The surface in question lies mostly along the C-terminal helix of a Bacillota protein with a ribosomal protein eL8/eL30/eS12/Gadd45 domain. The starting design, a 66-residue minibinder, covers it with its first and third helices. All structures and outcomes here come from computation, and none has been measured.

Target: MNKILSALGLANKAGALAVGTNNVLAAIKSGKARLVVISSDASENTVKLISDKAGYRGIEVLSLTFSMNEIARALGRQRTSAVAITDDNLLAAFNKQLKADKTAIRQIETEMHH

Starting binder: SDYPREEVKRLFSQLLRAFDEGDEEAAEAHFDRIERILKEAGTPRARRLYRMIAAFYNPQMEAMNN

Folding the sequences together gives this model.
């Protein structure tokens, strides 16, 4: 299982993940949302709605390469287009995994250039 | 060059797009072609690049299957 998806699963088990568009919006409104993650196949309307509400509150929104089905599989839940991480420690773990992926892509691209 | 660099760059970009779209079949096709090219080149640089791409690719495919 991808380590980024595993980090979302861990946050969910720890009660630190708001799952689904309505729960994400509630977490944004209450100030609990730290980071919002949107699936690669979320509708344009969903992306706009969440991005507008998060942007008003200064909350980062991240679009990942994972589909609704991949996120659902990692969480053991029905399909969802959006989740929000609501805990600083689980956010730190998630960001560590995201940085590792970006580093790997950058290293591969550097190797191909020279 | 040790391998056809521009073709491998194009295939890697297509591989990343396939992951973005959740297209497992396309991802596998692009990776298989990268693998063939780099293994046929057989140089130390090509082998290193193959190992880097495979180390990135394999976990991404596992996520799509689980």
């Amino acid at each position: 299982m991808n380590k980024i998806l595993s980090a979302l699963g861990l946050a969910n088990k720890a009660g630190a993940l708001a799952v689904g568009t309505n729960n994400v919006l509630a977490a944004i409104k209450s100030g609990k949302a730290r980071l919002v993650v949107i699936s690669s196949d979320a509708s344009e309307n969903t992306v706009k709605l969440i991005s507008d509400k998060a942007g008003y509150r200064g909350i980062e929104v991240l679009s990942l390469t994972f589909s609704m089905n991949e996120i659902a599989r990692a969480l053991g839940r029905q399909r969802t287009s959006a989740v929000a991480i609501t805990d600083d420690n689980l956010l730190a773990a998630f960001n560590k995994q995201l940085k590792a992926d970006k580093t790997a892509i950058r290293q591969i691209e550097t190797e191909m250039h020279h | 060059s040790d391998y056809p660099r521009e073709e491998v760059k194009r295939l890697f970009s297509q591989l990343l797009r396939a992951f973005d779209e959740g297209d497992e079949e396309a991802a596998e096709a692009h990776f298989d072609r990268i693998e063939r090219i780099l293994k046929e080149a057989g140089t130390p640089r090509a082998r290193r690049l193959y190992r880097m791409i495979a180390a990135f690719y394999n976990p991404q495919m596992e996520a799509m299957n689980n």

At the outset, binder F12, L16, L49, M52, I53 and F56 gather around the target's hydrophobic I105, I108 and M112. Binder R48 forms a salt bridge with target E111, while binder Q60 and A63 reach target N2. Each candidate carries swaps in the binder and is compared with the parent sequence, the best design so far.

What follows from E62→Y and M64→L, near the end of helix 3?

Prediction: The candidate ranks worse. Binder E62 only grazes target M1, and M64 has no lasting contact. The candidate cannot be placed reliably on the target, and the loss of such marginal contacts does not explain why.

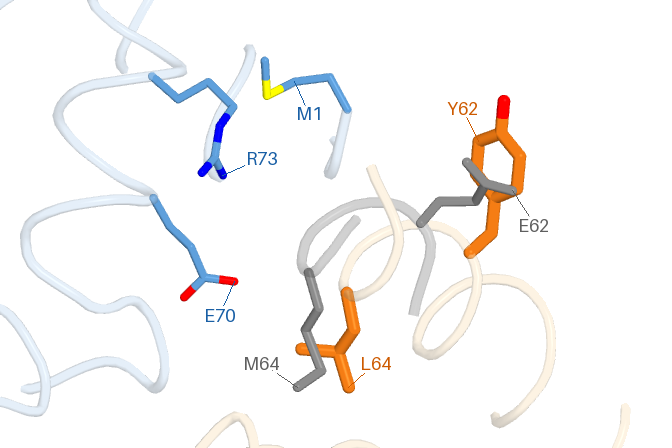
M64→L and E62→Y beside target M1, E70 and R73, with old side chains gray, new ones orange and target residues blue. The close-ups each come from a single predicted structure, whose polar contacts are dashed; the discussion ignores those that don't recur across predictions.

How does F12→I in helix 1 fare alongside Q60→Y in helix 3?

Prediction: The pair is expected to impair binding. In the parent sequence, F12 rests against target I108 and M112, and Q60 hydrogen-bonds to target N2. The candidate's placement is uncertain, and either a smaller hydrophobic group or the missing amide could be responsible.

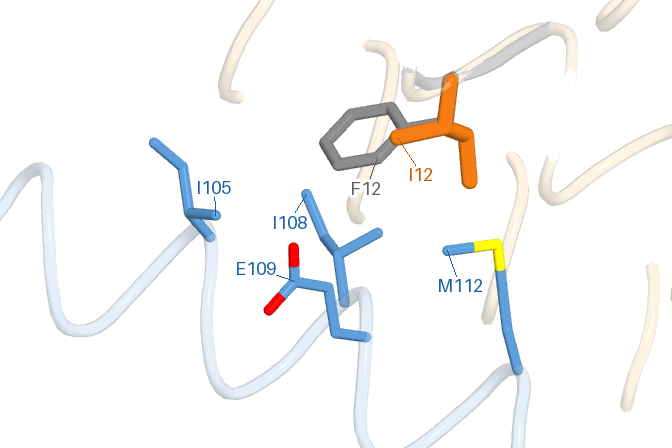
F12→I overlaid on the parent's pose, with target I105, I108, E109 and M112.

What about M52→I and A63→L, both in helix 3?

Prediction: This candidate ranks below the parent sequence. Binder M52 lies along target Q107, I108 and E111, and A63 sits against target N2. No dependable binding arrangement emerges. Isoleucine may lack methionine's reach, or leucine may crowd a spot that suits alanine.

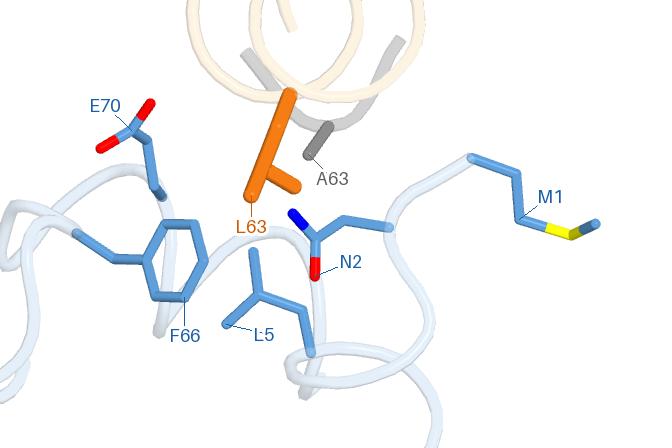
A63→L with target M1, N2, L5, F66 and E70.

Suppose Y3→A, in the N-terminal loop, accompanies M52→F?

Prediction: The ranking falls. Binder Y3 only brushes target E111 and M112, whereas M52 is central to the interface. A rigid ring might fit there less well than a flexible chain, but with the candidate's position unresolved, that is an inference.

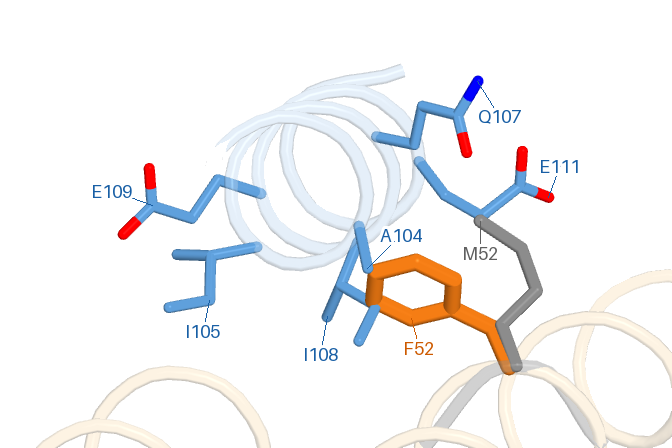
M52→F overlaid on the parent's pose, with target A104, I105, Q107, I108, E109 and E111.

And if M52→F is paired with F19→L in helix 1?

Prediction: The candidate ranks worse. Binder F19 makes no consistent contact with the target, and the complex is again uncertain. Every replacement of M52 has accompanied a decline, which suggests that methionine suits the site, although none is tested alone.

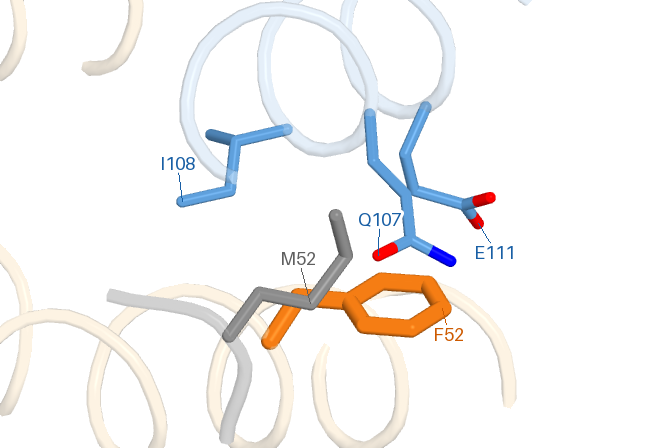
M52→F with target Q107, I108 and E111.

What happens when F12→I comes with N66→S, at the C-terminus?

Prediction: These swaps are predicted to impair binding. Binder N66 hardly reaches target M1 and R73, so suspicion falls on F12→I, shared with an earlier losing candidate. Isoleucine branches close to the backbone and may cover target I108 and M112 poorly, though there is no trustworthy pose to confirm it.

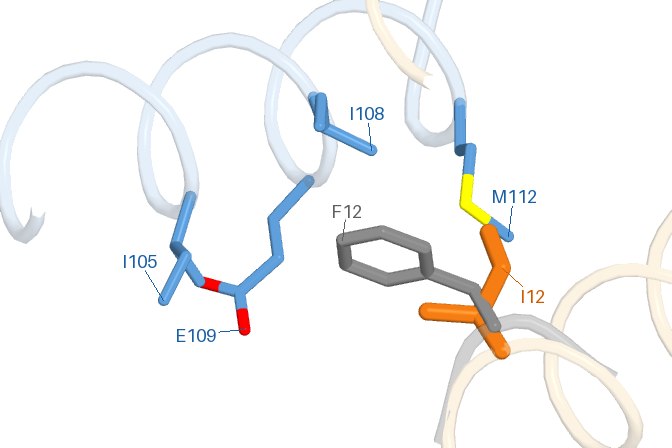
F12→I with target I105, I108, E109 and M112.

Where do P59→A and E62→Y, a turn apart in helix 3, take the design?

Prediction: The candidate ranks far better and becomes the parent sequence. The binder shifts on the target. Its P59 and E62 only skimmed the target's N-terminus; now A59 meets target L98, and Y62 nestles among target L35, E60, L62, N95 and L98, hydrogen-bonding to N95. Binder Q60 and A63 leave target N2, the former to hydrogen-bond with the backbone of target L98 and the latter to touch K99.

Tyrosine suits such a site, offering a ring to the leucines and a hydroxyl to polar neighbours. Yet E62→Y also appears in a losing candidate that retains P59. Removing proline, which disrupts helices, may let the tyrosine settle here, but the gain belongs to the pair.

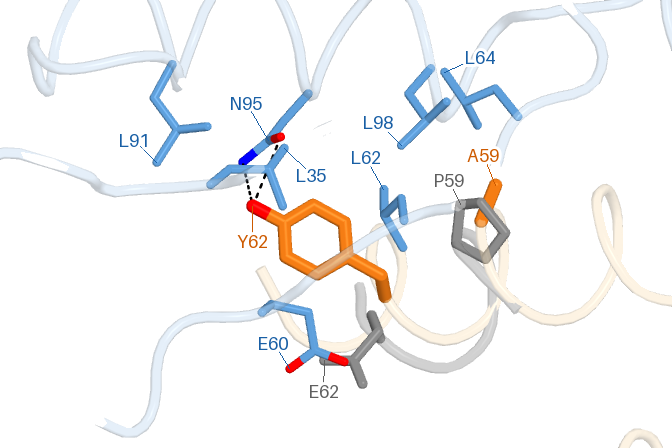
E62→Y and P59→A in the superimposed designs, with target L35, E60, L62, L64, L91, N95 and L98.

What is the effect of R45→G and Y62→A, at opposite ends of helix 3?

Prediction: The result ranks far worse. In the parent sequence, R45 touches target H114 and hydrogen-bonds to its backbone, while Y62 occupies the leucine-lined site. Both side chains are stripped away, and the binder has no clear placement. Alanine probably leaves that site empty, and glycine may also loosen the helix.

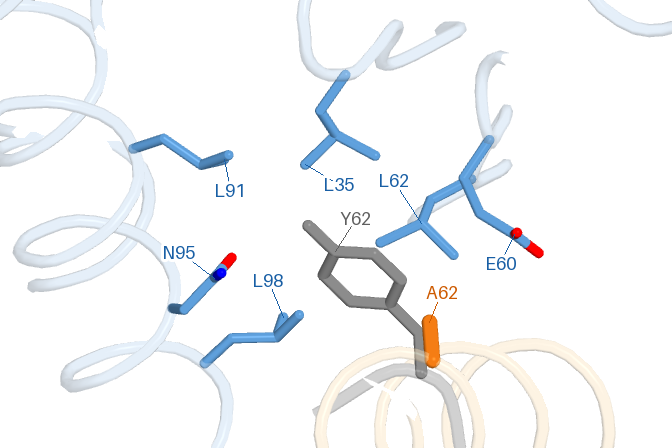
Y62→A overlaid on the parent's pose, with target L35, E60, L62, L91, N95 and L98.

How do the neighbouring swaps A55→N and F56→Y in helix 3 compare?

Prediction: They are predicted to improve binding, and both are carried forward. Binder A55 scarcely reaches target S63 and T65, whereas the longer, polar N55 rests against S63. Y56 keeps phenylalanine's contacts with target I105 and I108 and adds A104. Slightly greater reach may help at either position.

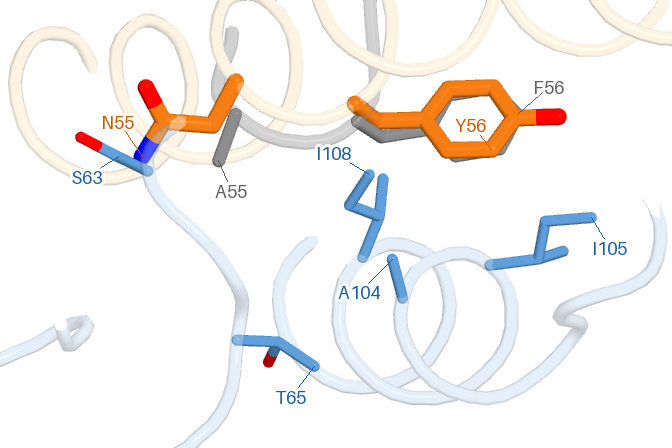
F56→Y and A55→N with target S63, T65, A104, I105 and I108.

What comes of K9→A in helix 1 together with Y62→E?

Prediction: The candidate ranks far below the parent sequence. Binder K9 had leaned on target M112, and Y62 had filled the site by target L35 and L98. No reliable pose remains. Glutamate would bring a negative charge among leucines and close to target E60, a plausible cause, though the shortened side chain at 9 may contribute.

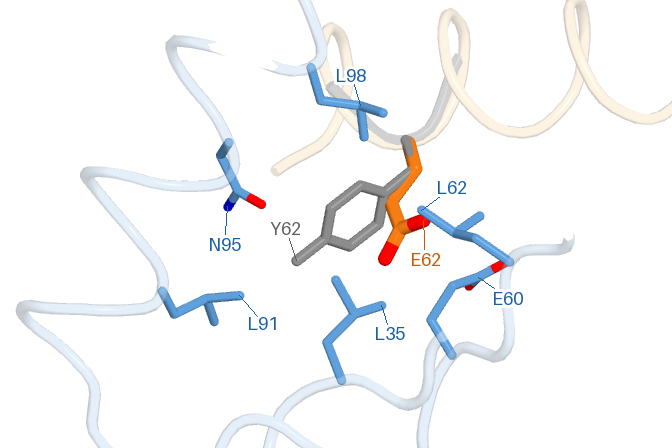
Y62→E overlaid on the parent's pose, with target L35, E60, L62, L91, N95 and L98.

Consider R45→Q and A59→V in helix 3: which way does the ranking move?

Prediction: It moves down. Binder Q45 loses arginine's hold on target H114 and only grazes E111. V59 touches target L98 just as alanine does, so its bulk gains no new partner, and valine is less comfortable in a helix. Either change could account for the decline.

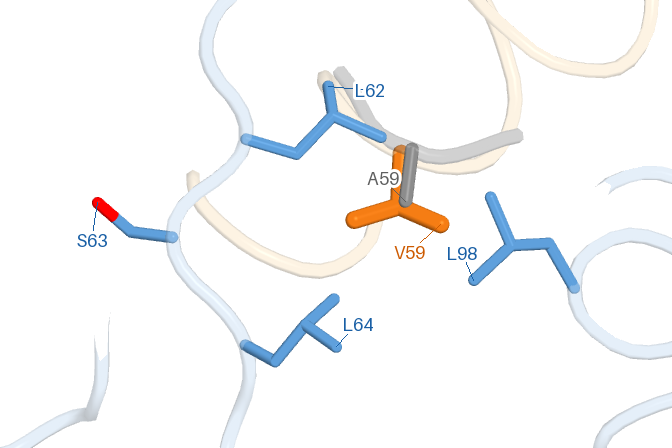
A59→V with target L62, S63, L64 and L98.

What if Y56→V and Q60→Y put the tyrosine a turn further along helix 3?

Prediction: The change is expected to impair binding. Binder V56 keeps target A104 and I108 but loses I105. Y60 picks up I105, yet gives up glutamine's hydrogen bond to the backbone of target L98. The new ring apparently does not compensate for what is lost.

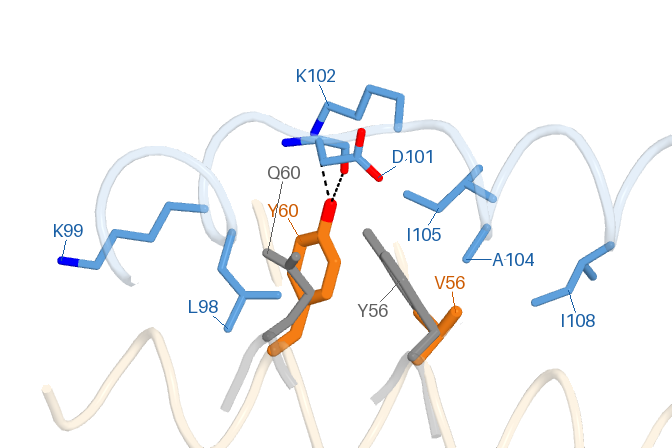
Y56→V and Q60→Y with target L98, K99, D101, K102, A104, I105 and I108.

How does helix 3 respond to I53→P and Q60→L?

Prediction: This candidate ranks far worse. In the parent sequence, I53 contacts target I108 and Q60 bonds to the backbone of target L98; the candidate cannot be positioned with confidence. A proline in mid-helix probably distorts the main binding element, and leucine's side chain cannot form that hydrogen bond.

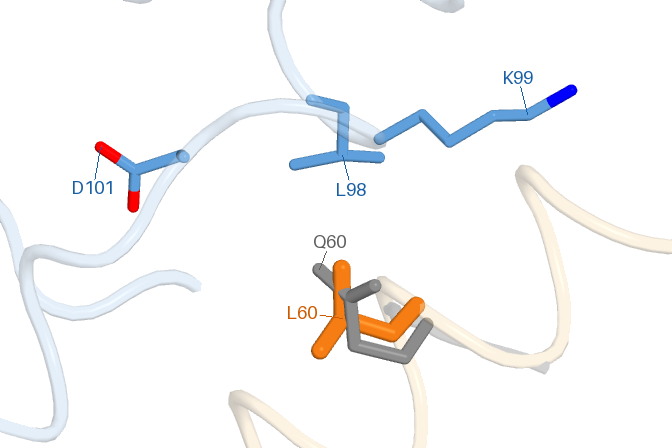
Q60→L with target L98, K99 and D101.

What do K9→V and F12→L do on helix 1?

Prediction: The ranking is essentially unchanged, and the parent sequence stays. Binder V9 touches target M112 as lysine does, so a charge seems unnecessary there. L12 retains target I105 and M112 but loses phenylalanine's contact with I108. Leucine appears tolerable, although the earlier isoleucine candidates have a different parent and are not directly comparable.

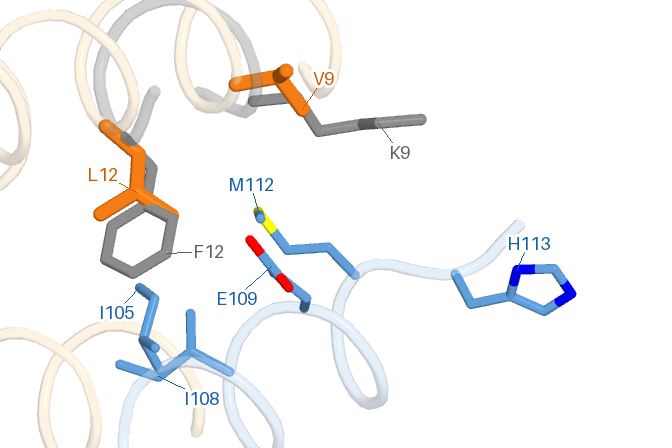
F12→L and K9→V with target I105, I108, E109, M112 and H113.

What results from L16→W in helix 1 combined with R45→Q?

Prediction: The candidate ranks better and takes over as the parent sequence. Binder W16 meets target I105, as leucine did, with a broader surface. Q45 this time keeps the hydrogen bond to the backbone of target H114, though not arginine's additional packing. Elsewhere, binder F12 gains target E109, and binder D20 forms a salt bridge with target K102. Tryptophan may reseat helix 1, but neither swap is isolated, and R45→Q has accompanied both a loss and a gain.

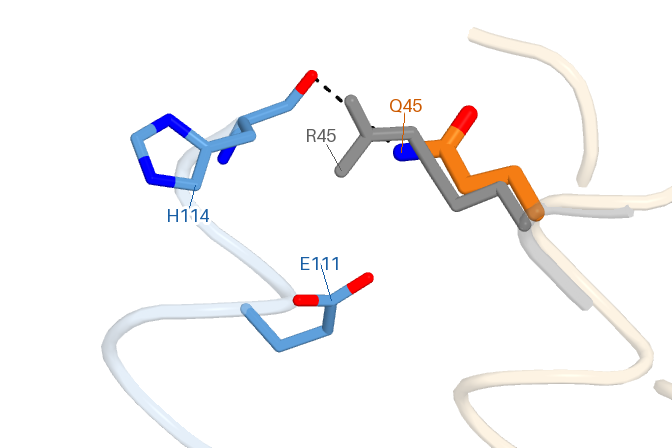
R45→Q with target E111 and H114.

How does the design fare with N55→Q and Y62→R in helix 3?

Prediction: The pair is predicted to impair binding severely. Binder N55 had rested on target S63, and Y62 among the target's leucines; the candidate has no convincing placement. Arginine could in principle pair with target E60, but probably replaces the ring poorly. Alanine, glutamate and arginine at 62 all accompany large losses, each with a second swap.

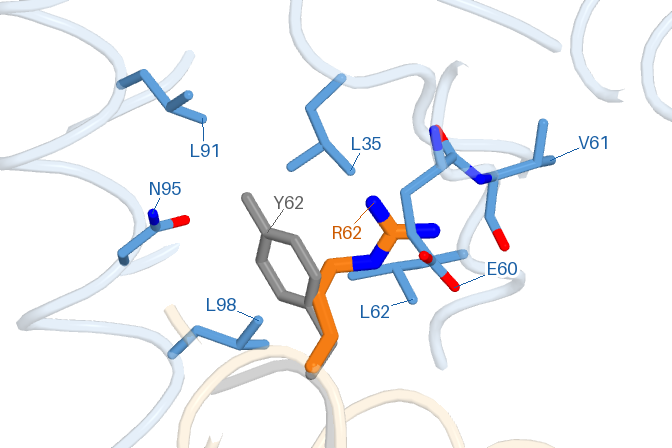
Y62→R overlaid on the parent's pose, with target L35, E60, V61, L62, L91, N95 and L98.

The best design overall carries L16→W, R45→Q, A55→N, F56→Y, P59→A and E62→Y. It ranks far better than the start, and its interface is modelled with confidence.

Final binder: SDYPREEVKRLFSQLWRAFDEGDEEAAEAHFDRIERILKEAGTPQARRLYRMIANYYNAQMYAMNN

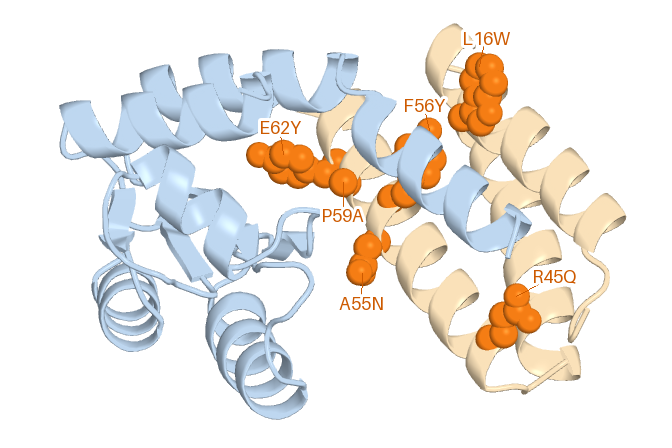
The whole final complex, with the target pale blue, the binder pale orange and side chains that differ from the start as orange spheres.

What, then, does this target want? The predictions favor hydrophobic cover for target I105, I108 and M112, supplied by binder F12, W16, L49, M52, I53 and Y56. They also favor tyrosine at binder position 62, reaching target L35, L62 and L98 and hydrogen-bonding to N95, with small, helix-friendly alanine at 59.

Around these patches, the favored design uses polar side chains. Binder Q60, Q45 and R5 hydrogen-bond to the backbone of target L98, H114 and M112, respectively, and N55 lies against target S63. Binder R48 and D20 offer complementary charges to target E111 and K102.

With the caution that all swaps come in pairs, the predictions argue against a small or charged residue at binder position 62, proline within helix 3, and giving up glutamine at 60. They also discourage isoleucine or phenylalanine at 52, and the beta-branched choices of isoleucine at 12 and valine at 56 or 59.